Fitting a nanobody to a DUF4325 protein

How can a binder satisfy backbone hydrogen-bonding groups, cover nonpolar side chains and accommodate nearby charges all at once? That is the chemical problem posed by this site of strand, loops and helices on a DUF4325 domain-containing protein from Streptococcus suis.

Target sequence: MITIRLNFKKSLIAISGREFGKDVYRNQIRNYLVGNEPVSLEFPDNIEAVASSFPQGLFSEELEKIGYEGVRKKYSVHSNVDGFVENFWESFE

Starting nanobody: QVQLVESGGGLVQAGGSLRLSCAASGAGFSSLAITWFRQAPGKEREFVAAVMPDGSFTTYLPSVKGRFTISRDNAKNTVYLQMSSLKPEDTAVYYCGGLRGRINRDADDIAYWGQGTQVTVSS

Numbering runs sequentially along each chain, and residues belong to the binder unless marked as the target's. At the start, the CDR3 loop pairs its backbone with target S11, I13, A14 and S16, while CDR2 lies against target I13, A14, E48 and A49. Every structure and binding effect here is a computed prediction, not a measurement. Each mutant is made from, and compared with, the best design so far, called the incumbent.

1. Problem: In what direction, if any, would G to E at position 101 and N to D at position 104, both in CDR3, move binding? Solution: Upward, by prediction, and this mutant becomes the incumbent. E101 keeps glycine's backbone pairing with target S16, adding a side-chain hydrogen bond to it and contact with target S16 and G17. D104 preserves asparagine's contacts with target S11 and L12. Neither substitution can be credited separately.

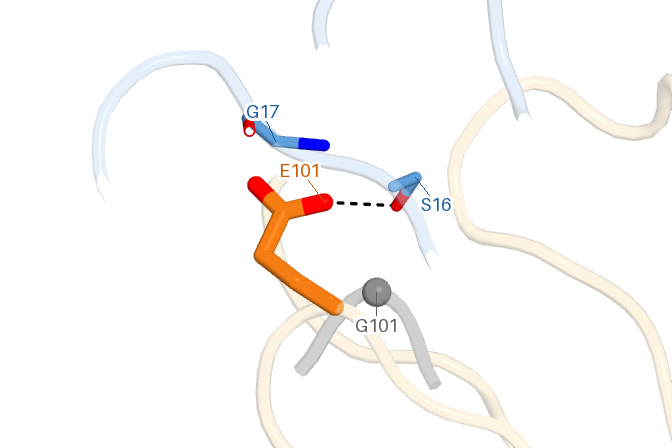
G to E at position 101 beside target S16 and G17, with the old side chain gray, the new one orange and target residues blue. In every panel, a dashed line is a polar contact in that particular model; the text counts only contacts that most of the models share.

2. Problem: How does R to T at position 105, in CDR3, alter recognition of the target? Solution: Predicted recognition is unchanged, so arginine stays. Both residues pair with the backbone of target S11 and touch target I13. Threonine adds a hydrogen bond to target S11, while framework F47 loses contact with target I13.

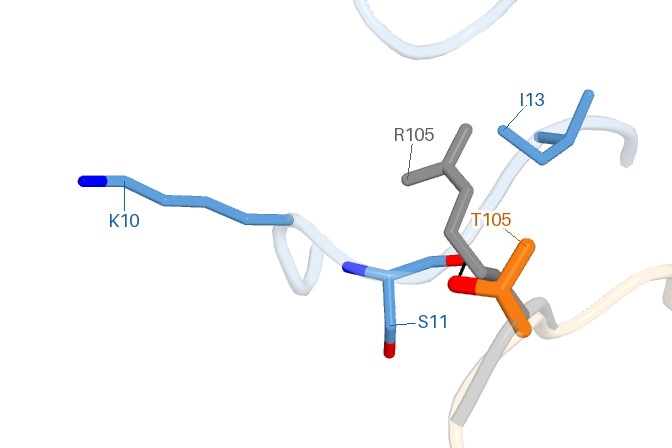
R to T at position 105, with target K10, S11 and I13.

3. Problem: Does T to Y at position 59, in CDR2, reduce binding? Solution: No, modelled binding holds, and the incumbent stands. Tyrosine keeps threonine's contact with target I13 and also reaches target E48, without evident benefit.

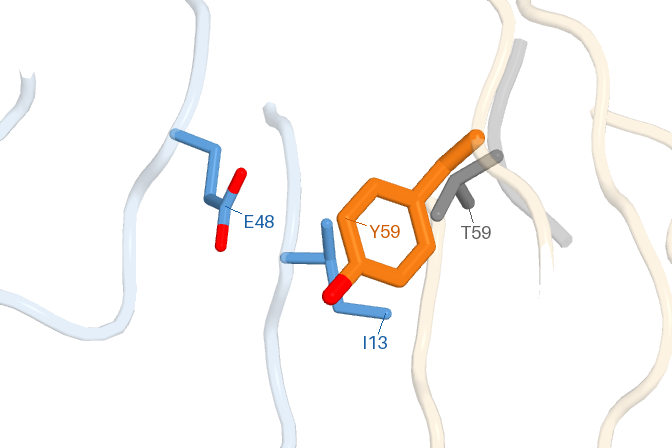
T to Y at position 59, with target I13 and E48.

4. Problem: Is the mutant with F to W at position 57, in CDR2, expected to keep, gain or lose binding? Solution: Likely to keep it; phenylalanine stays. Either ring covers target I13, A14, E48 and A49, suggesting that the smaller already suffices. Elsewhere, D109 gains contact with target K9.

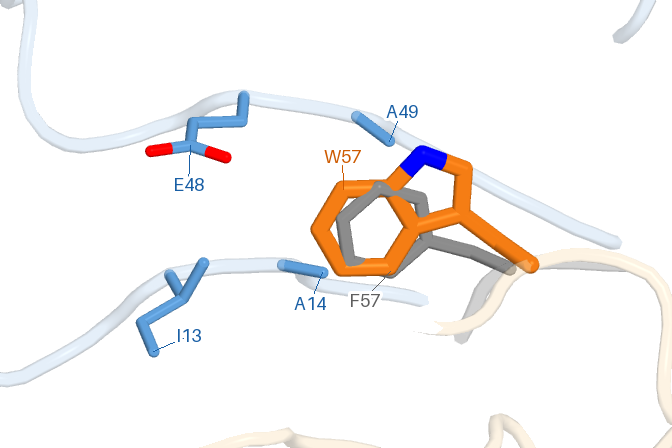
F to W at position 57, with target I13, A14, E48 and A49.

5. Problem: Which way, if any, would M to S at position 52, in CDR2, move binding? Solution: Downward, as computed, so serine is dropped. Methionine rests against target A14, I15 and S16, whereas serine makes no lasting contact. It is probably too short and polar to cover this patch.

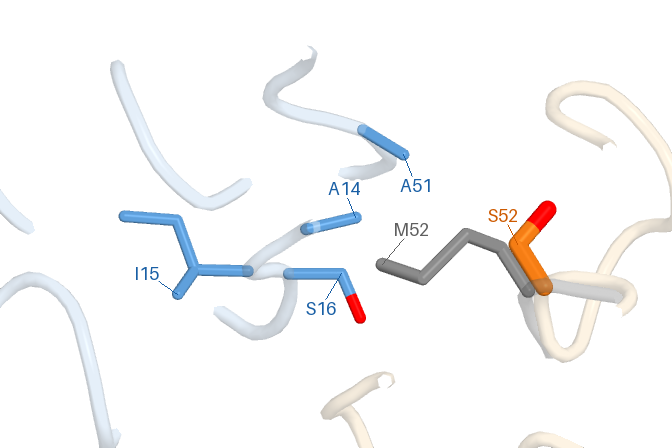
M to S at position 52, with target A14, I15, S16 and A51.

6. Problem: How does S to D at position 56, in CDR2, alter recognition? Solution: It is predicted to stay level, and the incumbent remains. Serine only grazes target A51, and aspartate finds no steady partner.

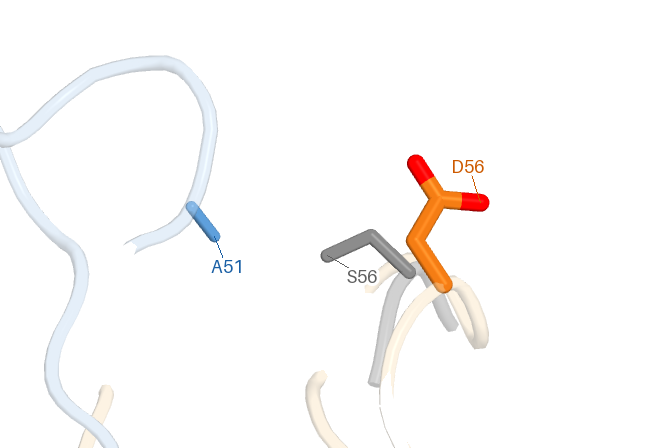
S to D at position 56, with target A51.

7. Problem: Does M to L at position 52 reduce binding? Solution: No, it increases predicted binding, giving a new incumbent. Leucine touches only target A14, where methionine also reaches target I15 and S16, so the contacts do not explain the gain. Perhaps a less flexible nonpolar side chain costs less to hold in place.

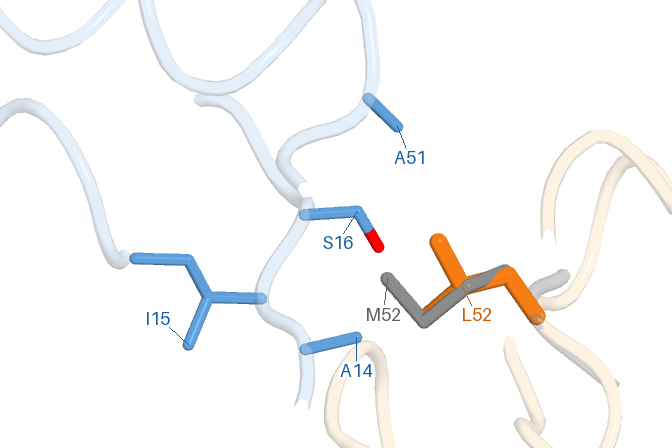
M to L at position 52, with target A14, I15, S16 and A51.

8. Problem: Should we expect L to K at position 52 to keep, gain or lose binding? Solution: A large loss is predicted, and leucine stays. Leucine sits against target A14, but the lysine mutant cannot be placed reliably. Burying a charge on a nonpolar patch is a plausible cause.

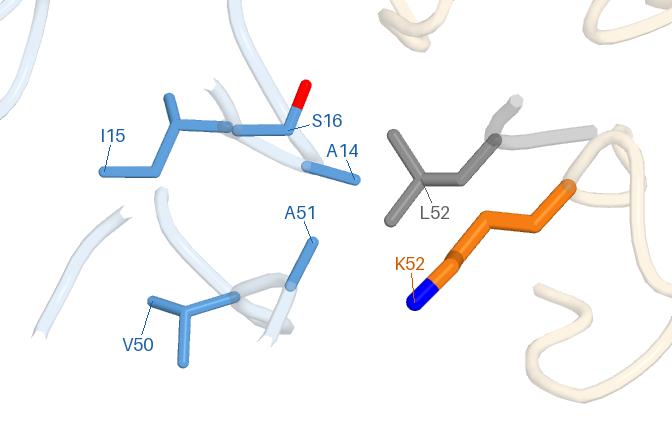
L to K at position 52, with target A14, I15, S16, V50 and A51.

9. Problem: In what direction, if any, would P to E at position 53, in CDR2, move binding? Solution: Computed binding stays put, as does the incumbent. Proline merely brushes target S16. Glutamate hydrogen-bonds to it, but E101 loses its own side-chain bond there, so the effects may cancel.

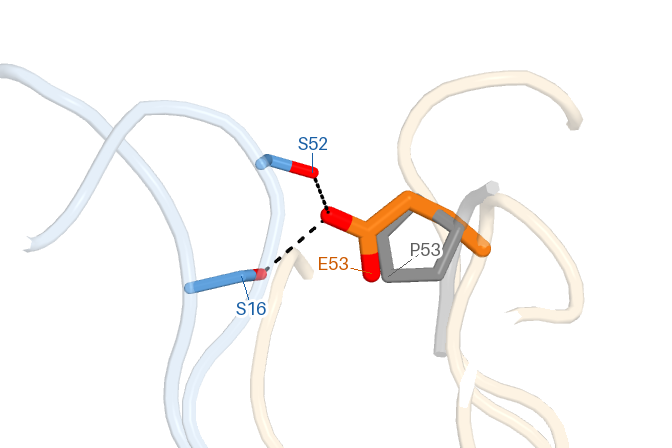
P to E at position 53, with target S16 and S52.

10. Problem: How does T to V at position 59 affect recognition? Solution: Modelled recognition is unchanged, and threonine stays. These similarly shaped residues both touch target I13, suggesting that the hydroxyl matters little.

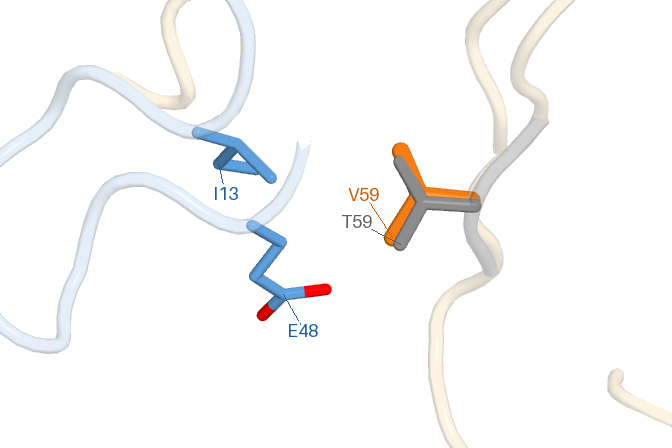
T to V at position 59, with target I13 and E48.

11. Problem: Does D to E at position 109, in CDR3, weaken binding? Solution: No, binding is predicted to hold; aspartate remains. Either acid forms a salt bridge with target K9, and glutamate's extra packing against that lysine brings no clear advantage.

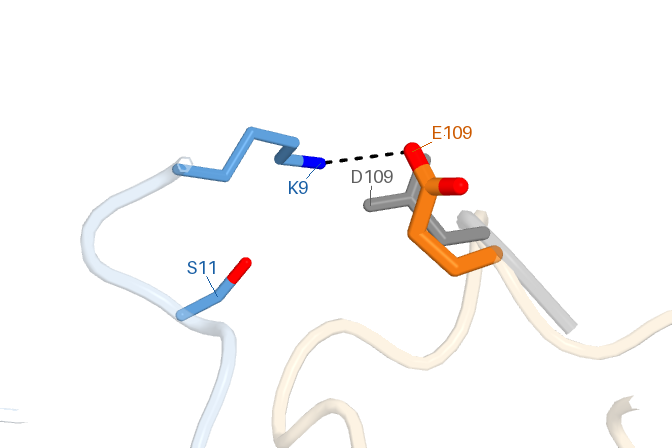
D to E at position 109, with target K9 and S11.

12. Problem: With L52 now present, is T to Y at position 59 expected to keep, gain or lose binding? Solution: Likely to keep it, leaving the incumbent in place. Tyrosine again adds target E48 to threonine's contact with target I13, to little effect.

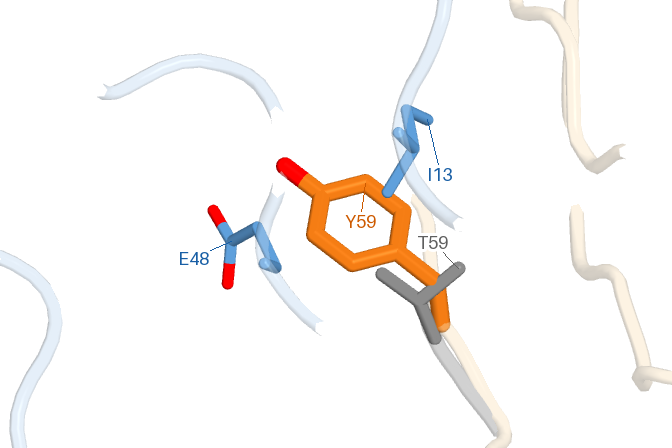
T to Y at position 59, with target I13 and E48.

13. Problem: Which way, if any, would F to N at position 57 together with D to Y at position 109 move binding? Solution: Sharply downward, by prediction, and both are discarded. Asparagine retains target A49 but gives up target I13, A14 and E48. Tyrosine touches target K9 but cannot form aspartate's salt bridge. Either loss, or both, could be responsible.

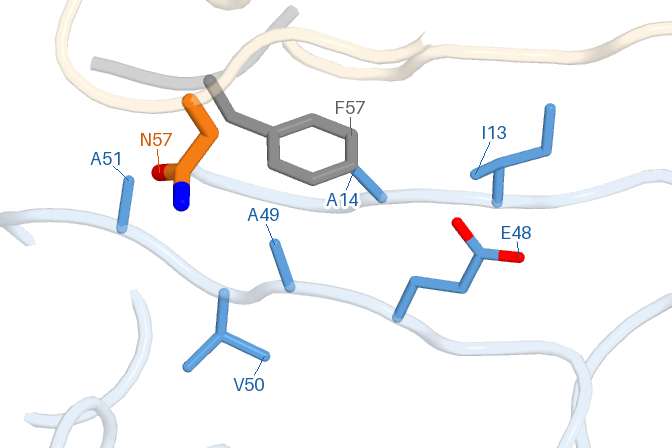
F to N at position 57, with target I13, A14 and E48 through A51.

14. Problem: How does R to G at position 102, in CDR3, alter recognition? Solution: Predicted recognition improves, making this the incumbent. Arginine's packing against target L12 and F20 gives way to a hydrogen bond from glycine's backbone to target S16. L52 now reaches target V50 and A51, and P53 settles against target S16, although E101 loses packing and some hydrogen bonding there. Glycine's small size and flexibility may let both loops seat better.

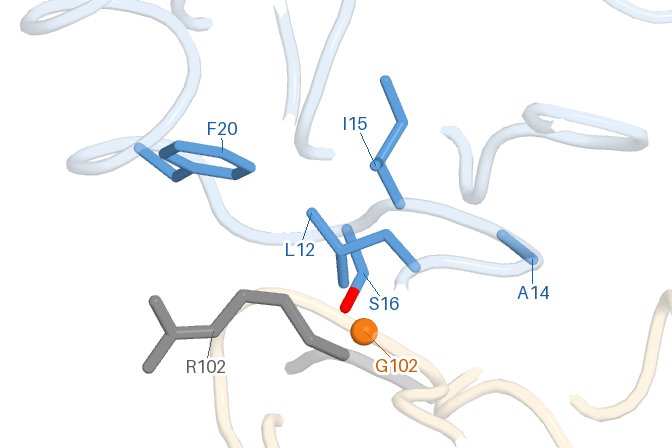
R to G at position 102, with target L12, A14, I15, S16 and F20.

15. Problem: Does F to I at position 57 reduce binding? Solution: Yes, modelled binding falls, so phenylalanine stays. Of the ring's partners, isoleucine keeps only target A49. L52 also loses target V50, and T59 loses target I13. Since tryptophan is tolerated, this position appears to need aromatic breadth beyond simple hydrophobicity.

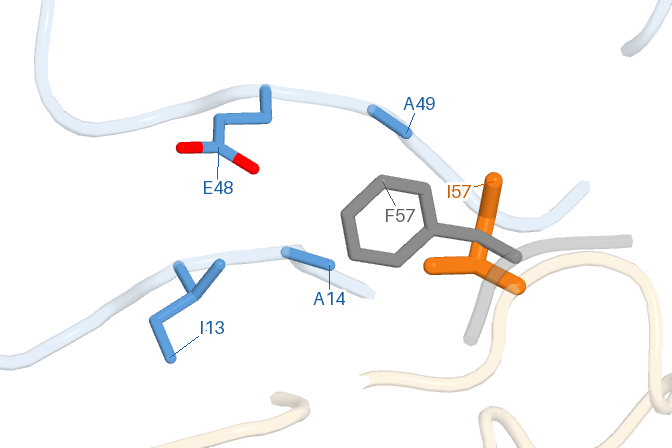
F to I at position 57, with target I13, A14, E48 and A49.

16. Problem: Should I to M at position 103 with D to K at position 104, both in CDR3, keep, gain or lose binding? Solution: A loss is expected, and neither is kept. Methionine preserves isoleucine's backbone pairing and packing with target I13 and A14. Lysine lacks aspartate's hydrogen bond to target S11. Meanwhile F57 loses target I13, and D109 loses packing with target K9 and a hydrogen bond to target S11. The contacts cast suspicion on lysine, but its effect is not isolated.

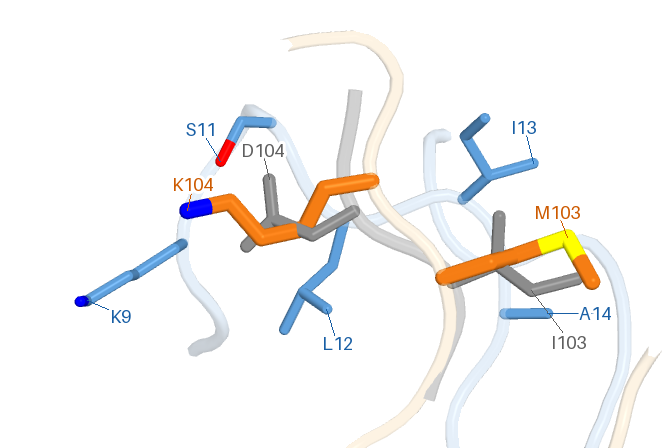
I to M at position 103 and D to K at position 104, with target K9 and S11 through A14.

17. Problem: In what direction, if any, would S to R at position 56 move binding? Solution: Neither way, as computed, and the incumbent stands. Serine skims target V50, while arginine, like aspartate earlier, makes no stable contact. This position seems peripheral.

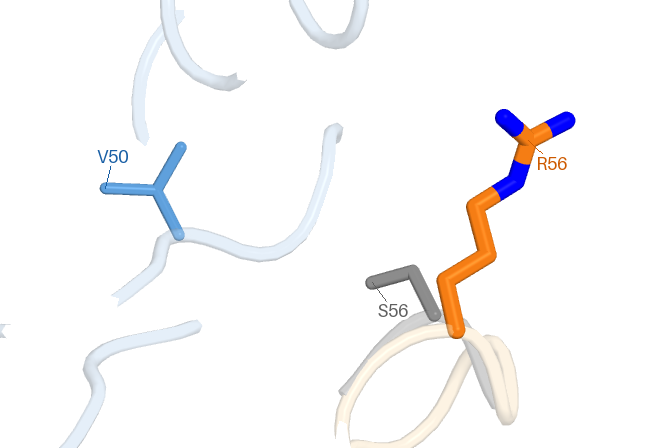
S to R at position 56, with target V50.

18. Problem: How does D to W at position 104 alter recognition? Solution: Predicted recognition worsens greatly, so aspartate stays. Tryptophan still lies against target S11 and L12, and D106 gains contact with target S11, but aspartate's hydrogen bond to that serine disappears. That loss, perhaps compounded by bulk, may explain the drop.

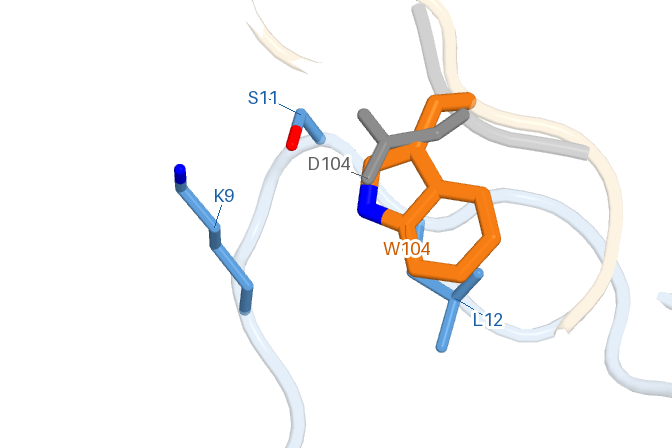
D to W at position 104, with target K9, S11 and L12.

The best design is mutant 14, which has a confidently modelled interface and is predicted to bind far better than the start. It carries M to L at position 52, G to E at position 101, R to G at position 102 and N to D at position 104.

Final sequence: QVQLVESGGGLVQAGGSLRLSCAASGAGFSSLAITWFRQAPGKEREFVAAVLPDGSFTTYLPSVKGRFTISRDNAKNTVYLQMSSLKPEDTAVYYCGGLREGIDRDADDIAYWGQGTQVTVSS

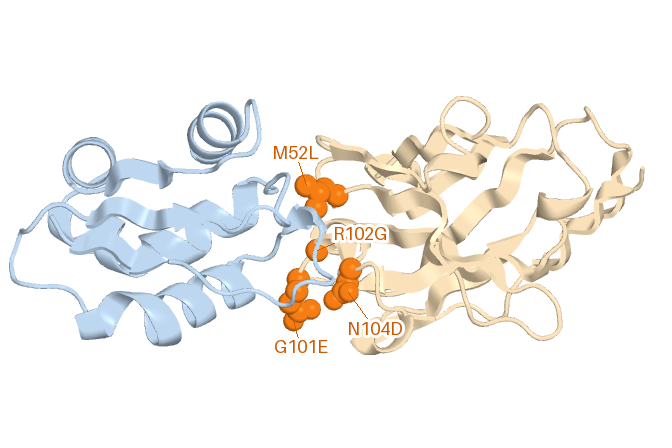
The whole final complex, with the target pale blue, the binder pale orange and side chains that differ from the start as orange spheres.

What, then, does this target want? The predictions favor a CDR3 whose backbone pairs with target S11, I13, A14 and S16 through positions 101, 103 and 105, with nonpolar I103 against the strand and glycine at 102. They favor a compact hydrogen-bonding side chain at 104 for target S11, although D104 and E101 show their benefit only as a pair. Either acid at 109 suits target K9.

In CDR2, they favor leucine at 52 over target A14, V50 and A51, and an aromatic ring at 57, while positions 56 and 59 tolerate the alternatives tried. They argue against serine or lysine at 52, removing the ring at 57, and bulky residues at 104 that forfeit the hydrogen bond.